# A nanobody against a Paenibacillus rhodanese-related sulfurtransferase

A phenylalanine follows directly on a proline in a helical stretch of the target, a rhodanese-related sulfurtransferase from Paenibacillus. The sequence shown may be just one domain of that protein. The binder is a nanobody of 116 residues.

Target sequence: MFFAYMIAAMLLVYAYRRWVPIHGLKLMKCSELTQAKKDHPNLKVLDVRDVSEYTACHLKESVNISLGRLPFVWDKELSTEDEVIIVTPNRSEGLLAARKLKKVGFKSLFYLTDDCHSCTSSR

Starting nanobody: EVQLVESGGGLVQAGGSLRLFCAASGFTVSDFNVAWLRQAPGKRREWVALILTDGSTEYADSVKDRFTISRDNAKNTVSLQMNSLKPEDTAIYFCARSNDITGPLWGQGTQVTVSS

Nothing here is measured: the structures are computed, and each change in binding reflects how a structure prediction model scores that variant's interface. Residues are numbered sequentially along each chain, not by an antibody scheme. Each design is compared with the parent sequence, meaning the best one so far. Substitutions are always in the nanobody, which at the outset has no reliably predicted position on the target.

## CDR3 and CDR1

Design 1, Asn99Met/Asp100Tyr, is predicted to diminish binding. It trades a small amide and an acid in CDR3 for larger, more hydrophobic side chains. The model cannot place the nanobody with confidence before or after, so no contact explains the decline.

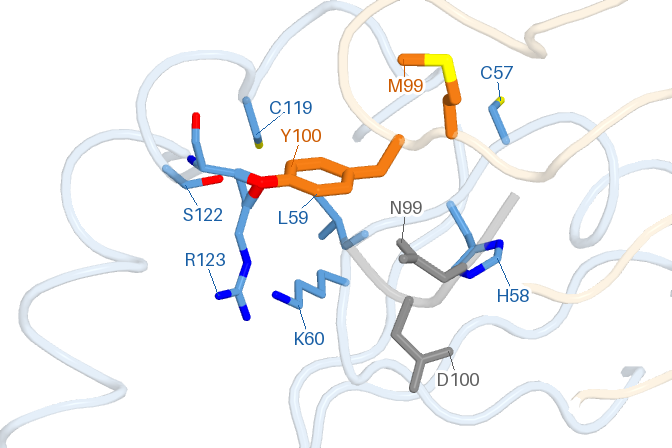
Asn99Met/Asp100Tyr near target Cys57, His58, Leu59 and Lys60, with the old binder laid onto the new pose; in the close-ups, old side chains are gray, new ones orange and target residues blue. Throughout, dashed lines are the polar contacts of just the one model drawn; the description keeps to bonds found in a majority of the models.

Design 2, Ser98Gly, is inferior by the score. Removing this CDR3 side chain takes away a hydroxyl and gives the backbone more freedom. The pose remains uncertain, which leaves the structural cause unknown.

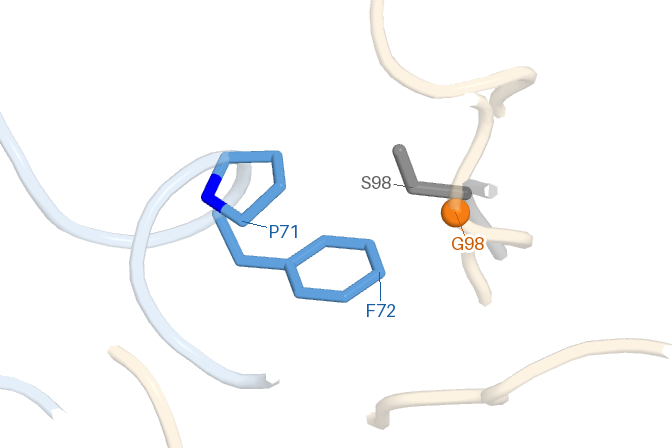
Ser98Gly with target Pro71 and Phe72.

Design 3, Arg97Gln/Pro104Gly, is less likely to bind, by the model. CDR3 loses a positive charge near its beginning and a rigid ring near its end. With no dependable pose, neither substitution can be tied to a contact or singled out as the cause.

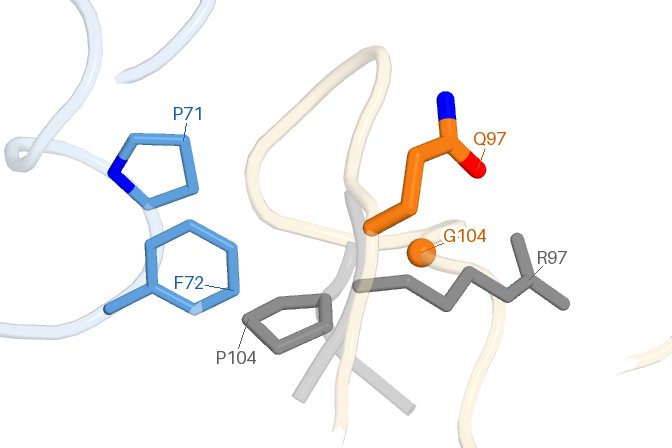
Arg97Gln/Pro104Gly with target Pro71 and Phe72.

Design 4, Ala35Val/Ser98Glu, is also predicted to diminish binding. It adds a branched side chain at the end of CDR1 and a negative charge in CDR3. The nanobody still has no clear position, and the effects of bulk and charge cannot be separated.

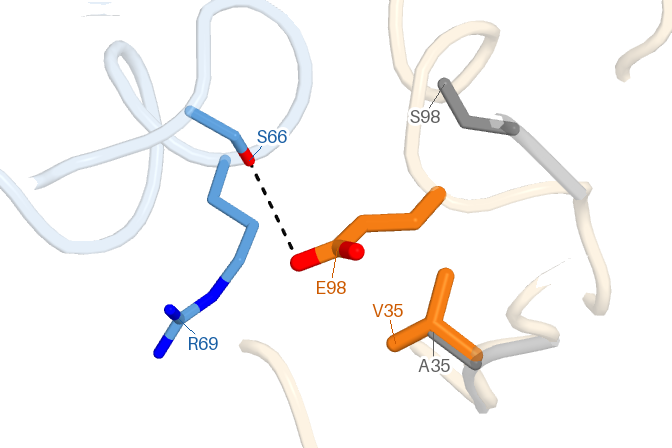
Ala35Val/Ser98Glu with target Ser66 and Arg69, the old binder laid onto the new pose.

Design 5, Ala35Val/Ser98Gly, scores as inferior to the parent sequence. The same valine now accompanies the smallest possible residue at position 98, and again no trustworthy interface emerges. Since Ser98Gly alone also lowers the score, the valine need not be responsible.

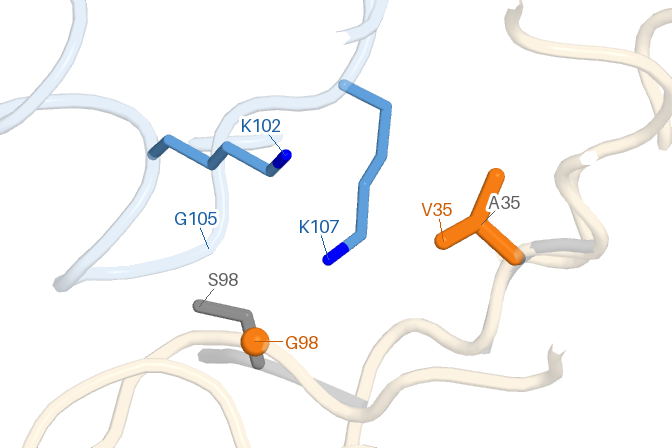
Ala35Val/Ser98Gly with target Lys102, Gly105 and Lys107, the old binder laid onto the new pose.

## CDR2 and the neighbouring loops

Design 6, Leu50Gln, is less likely to bind, by the model. A hydrophobic side chain at the start of CDR2 gives way to a polar one of similar size. Neither version docks convincingly, so there are no contacts to compare. The starting nanobody remains the parent sequence.

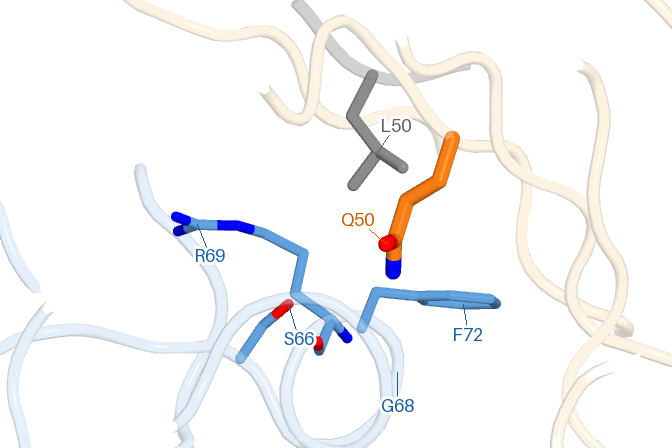
Leu50Gln with target Ser66, Gly68, Arg69 and Phe72.

Design 7, Ser56Arg/Ile101Leu, is predicted to boost binding and becomes the parent sequence. The nanobody now takes up an interpretable position. Its Arg56, in CDR2, grazes target Asp50, while its Leu101, in CDR3, lightly touches target Lys103 and Val104.

An arginine near an aspartate is electrostatically reasonable, although no salt bridge is seen. Leucine keeps the hydrophobicity of isoleucine but branches farther from the backbone, which may ease its fit. These light contacts explain the gain only weakly, and because the substitutions arrive together, neither can take the credit.

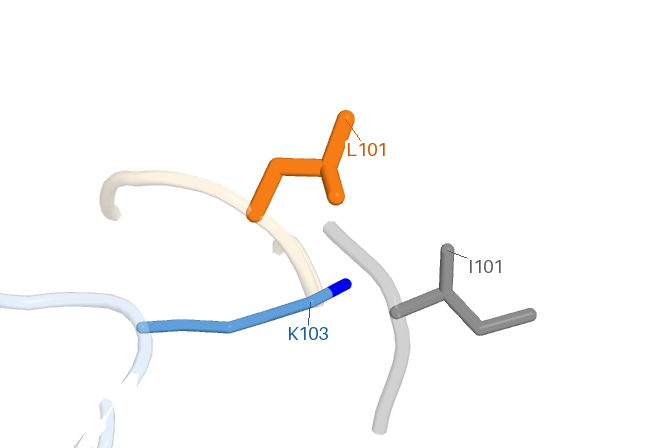
The Ile101Leu substitution with target Lys103, the old binder laid onto the new pose.

Design 8, Leu50Pro, is far inferior by the score. In the parent sequence, the nanobody's Leu50 rests against target Gly68 and Arg69, and with proline the model no longer finds a reliable pose. A glycine leaves the target backbone accessible, and the stem of an arginine offers a nonpolar surface, so leucine plausibly suits this spot. Proline has less reach and lacks a backbone NH, which may also disturb the strand leading into CDR2.

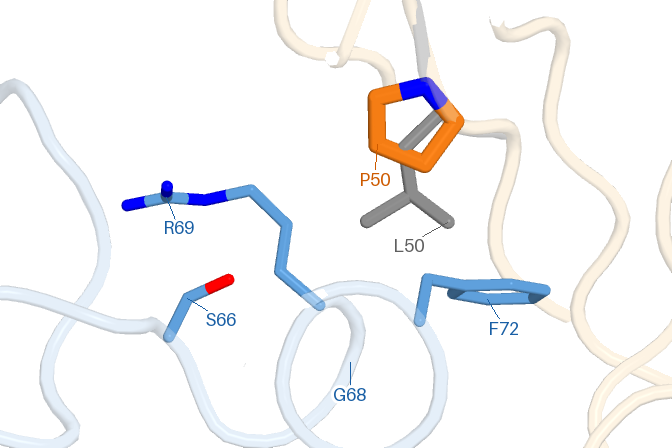
Leu50Pro with target Ser66, Gly68, Arg69 and Phe72, the variant laid onto the earlier design's pose.

Design 9, Ser30Gly, leaves predicted binding about the same. This CDR1 position makes no consistent contact with the target as either residue. Elsewhere, the nanobody's Leu101 gains packing against target Pro71 and Leu101, along with a backbone hydrogen bond to target Trp74. Those additions bring no clear gain in score, and the substitution is not kept.

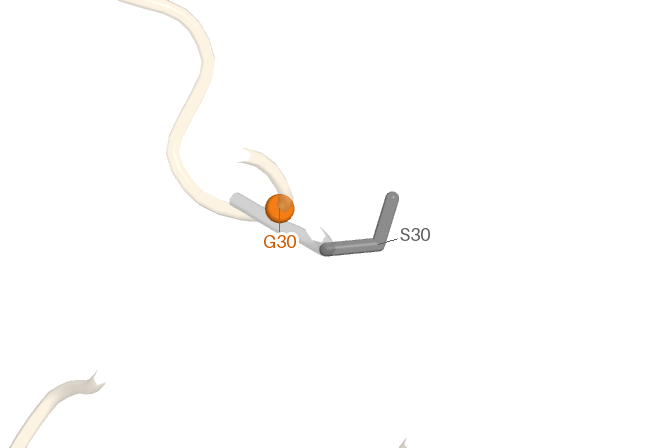
Ser30Gly, with no target residue close enough to be drawn.

Design 10, Glu58Thr, is predicted to diminish binding sharply. The nanobody's Glu58, in CDR2, forms a hydrogen bond with target Ser66 and a salt bridge with target Arg69. With threonine, the pose becomes uncertain. Threonine can make hydrogen bonds, but it is shorter and uncharged, so the likely lesson is that this site needs the reach and charge of the glutamate. The parent sequence is still design 7.

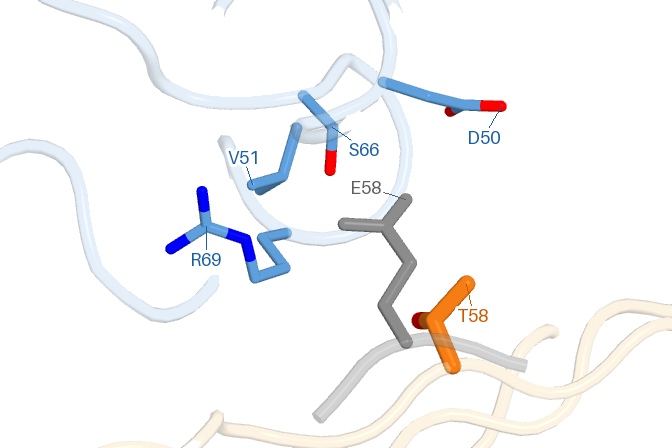
Glu58Thr with target Asp50, Val51, Ser66 and Arg69.

## The CDR3 face and the rim of the interface

Design 11, Pro104Val, is superior by the score and becomes the parent sequence. The nanobody's Pro104, late in CDR3, lies against target Phe72. Valine keeps that contact and also packs against target Pro71. Both target rings are nonpolar, and a branched hydrocarbon side chain appears to cover the pair better than proline does. Releasing the proline's backbone constraint may help too.

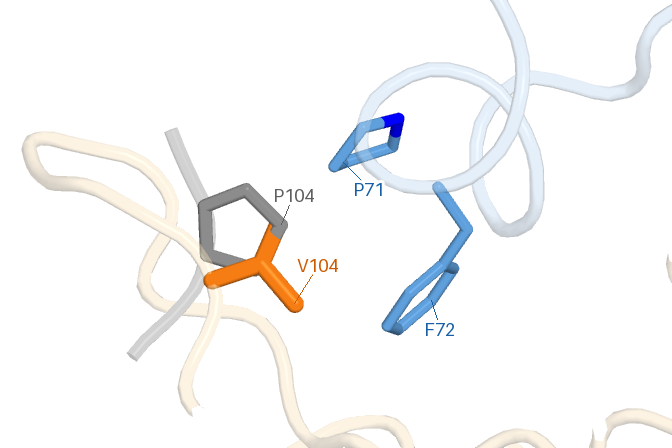
Pro104Val with target Pro71 and Phe72.

Design 12, Ser98Gly, is more likely to bind, by the model, and is carried forward as the parent sequence. The nanobody's Ser98 presses against target Phe72, whereas glycine only brushes Phe72 and Pro71. The gain therefore does not seem to come from better packing at this position. Removing a hydroxyl from beside a nonpolar ring, or letting CDR3 bend differently, may help the surrounding residues settle.

The same substitution lowers the score in design 2. Any benefit of glycine thus seems to depend on the intervening substitutions and the pose that comes with them.

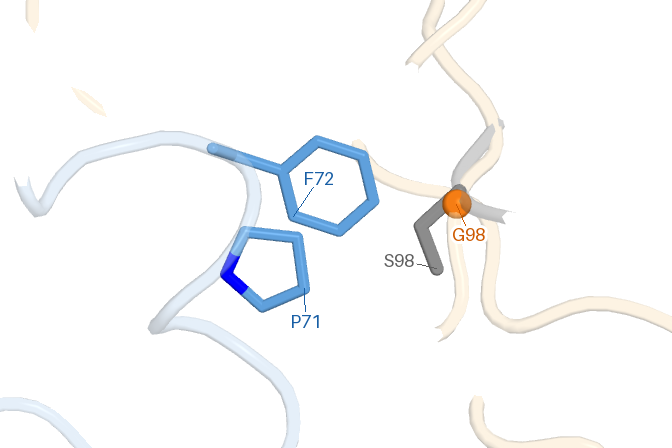
Ser98Gly with target Pro71 and Phe72.

Design 13, Val29Leu, makes little difference to predicted binding and is not kept. Neither side chain at this CDR1 position has a lasting contact with the target, so the extra carbon has no evident role at the interface.

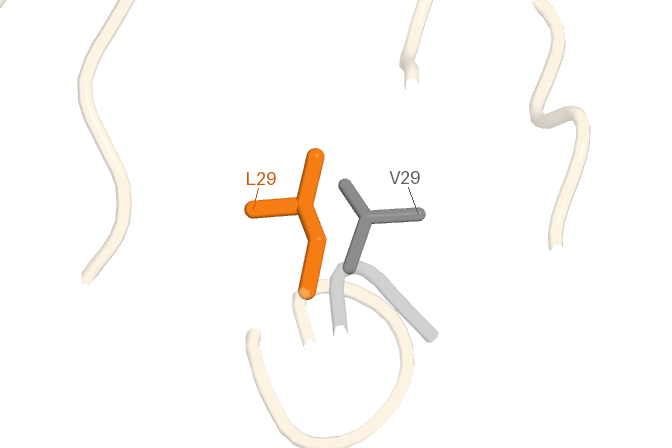
Val29Leu, with no target residue near enough to be shown.

Design 14, Leu50Pro, is much less likely to bind, by the model. The nanobody's Leu50 here sits against target Gly68, and proline once more leaves the complex without a dependable pose. The improvements in CDR3 do not compensate, which suggests that the packing or backbone shape at position 50 still matters.

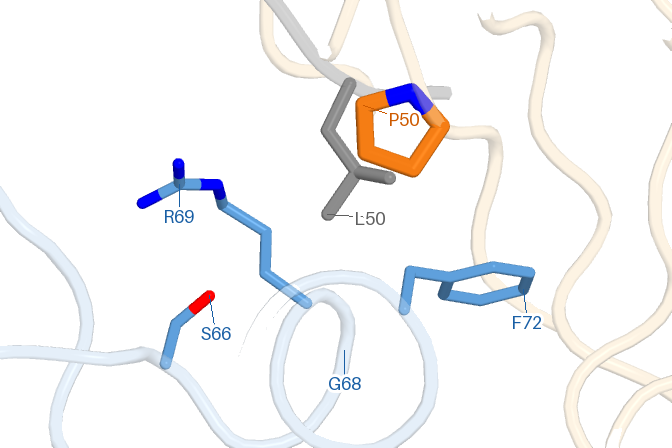
Leu50Pro with target Ser66, Gly68, Arg69 and Phe72.

Design 15, Thr102Ser, is about level with the parent sequence by the score and is not adopted. Both residues at this CDR3 position just graze target Val104. The threonine's methyl group apparently contributes little at such a marginal contact.

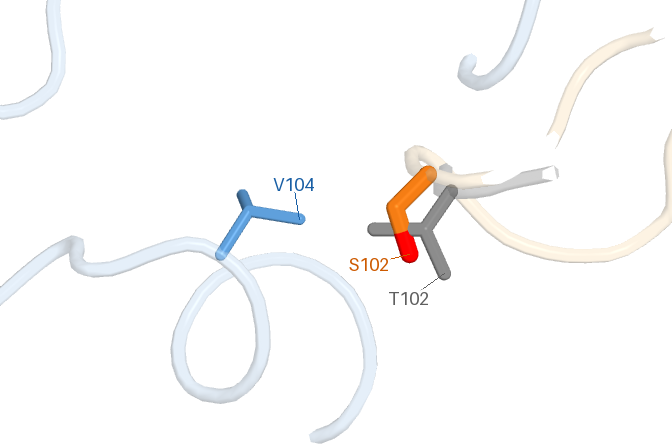
Thr102Ser with target Val104.

Design 16, Gly98Asp/Leu101Val, is predicted to diminish binding greatly. In the parent sequence, the nanobody's Leu101 nestles among target Leu70, Pro71, Trp74, Lys100, Leu101 and Val104, a largely hydrophobic pocket. The shorter valine loses that packing and instead makes a backbone hydrogen bond to target Lys103. At position 98, where glycine makes only light contact, aspartate lies against target Pro71 and Phe72 and forms a salt bridge with target Lys100.

The whole pose shifts. The nanobody's framework Trp47 leaves target Val51 and gains a contact with target Val73, and its Arg44 forms a hydrogen bond to the backbone of target Asp75. Its Glu58 loses both its packing against target Asp50 and its hydrogen bond to the backbone of target Val51. Vacating the pocket and crowding a charge against nonpolar rings are both plausible causes, and this design cannot distinguish them. The new polar bonds evidently do not make up the loss.

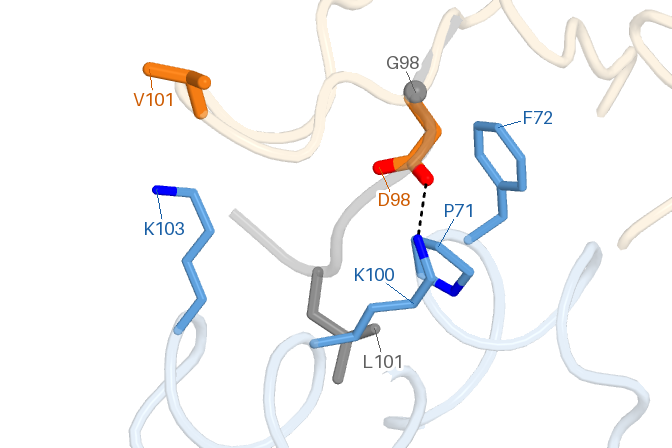
Gly98Asp/Leu101Val with target Pro71, Phe72, Lys100 and Lys103, the old binder laid onto the new pose.

Design 17, Phe32Tyr, leaves the score essentially unchanged and is not kept. It adds a hydroxyl to an aromatic ring in CDR1. Neither ring engages the target steadily, as is also true of the residues tried at positions 29 and 30.

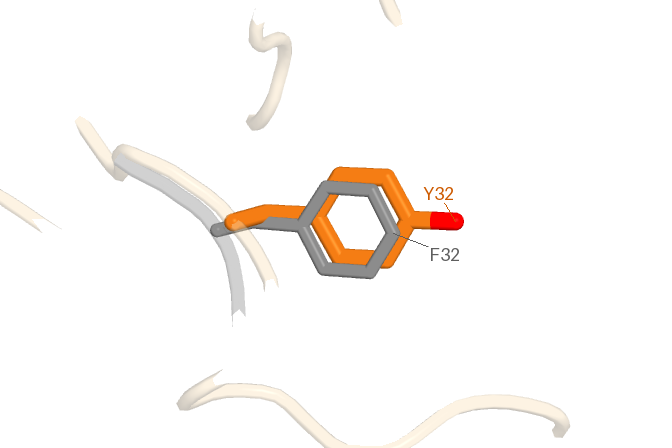
Phe32Tyr, with no target residue within range of the close-up.

Design 18, Leu50Asp, is far inferior by the score. The nanobody's Leu50 covers target Gly68, and with aspartate no reliable pose remains. Although target Arg69 is nearby, a short, charged side chain is probably a poor replacement for that nonpolar cover. Glutamine, proline and aspartate all fare worse than leucine here, consistent with a need for hydrophobic bulk.

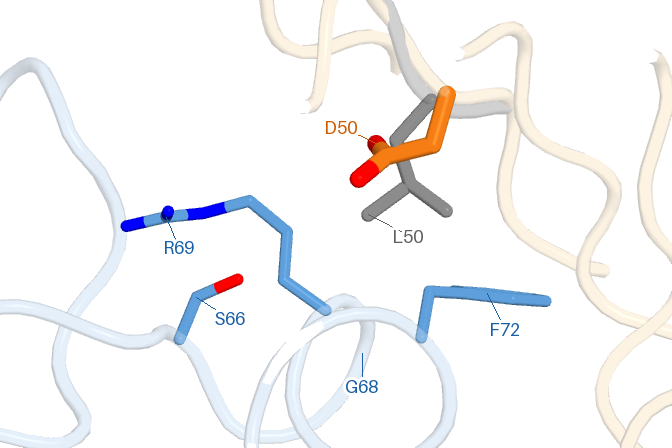
Leu50Asp with target Ser66, Gly68, Arg69 and Phe72, the variant laid onto the earlier design's pose.

## The interface as a whole

The best sequence is design 12, which carries Ser56Arg/Ser98Gly/Ile101Leu/Pro104Val. By the model, it is far more likely to bind than the starting nanobody, although its interface is predicted with only moderate confidence.

Final nanobody: EVQLVESGGGLVQAGGSLRLFCAASGFTVSDFNVAWLRQAPGKRREWVALILTDGRTEYADSVKDRFTISRDNAKNTVSLQMNSLKPEDTAIYFCARGNDLTGVLWGQGTQVTVSS

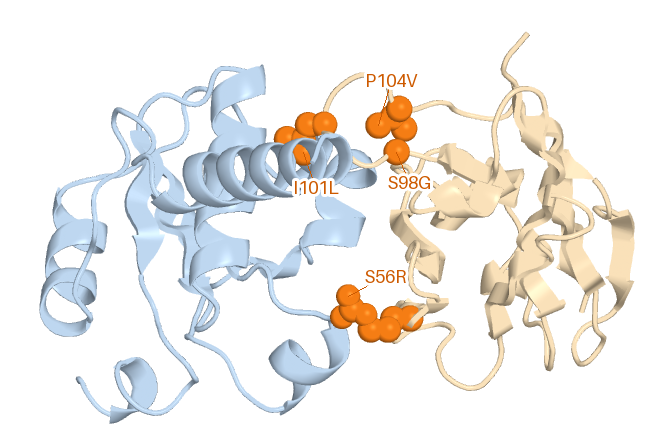
The whole final complex, with the target pale blue, the binder pale orange and the side chains that differ from the start as orange spheres.

The predictions favor a binder that surrounds target Phe72 with small or aliphatic side chains. The nanobody's Ala35, Leu37, Ala96 and Val104 all pack against that ring, and the valine also reaches target Pro71. Once this pose is in place, glycine is preferred to serine at binder position 98. Close by, the binder's Leu101 fills the pocket lined by target Leu70, Pro71, Trp74, Lys100, Leu101 and Val104, though its contribution is never tested alone.

On the CDR2 side, the predictions favor leucine at binder position 50, over target Gly68, and glutamate at position 58. That glutamate pairs with target Arg69, packs against target Asp50, and forms hydrogen bonds with target Ser66 and the backbone of target Val51. The binder's Trp47 adds packing against target Val51 and Arg69. In CDR3, the binder's Asp100 forms a salt bridge with target Lys100 and its Asn99 a backbone hydrogen bond to the same lysine, but their individual value is untested.

The predictions argue against proline or a polar residue at binder position 50, against trading Glu58 for a short, neutral side chain, and against combining an acid at position 98 with a smaller residue at 101. The modest substitutions tried at binder positions 29, 30, 32 and 102, where contact is faint or absent, are expected to make little difference.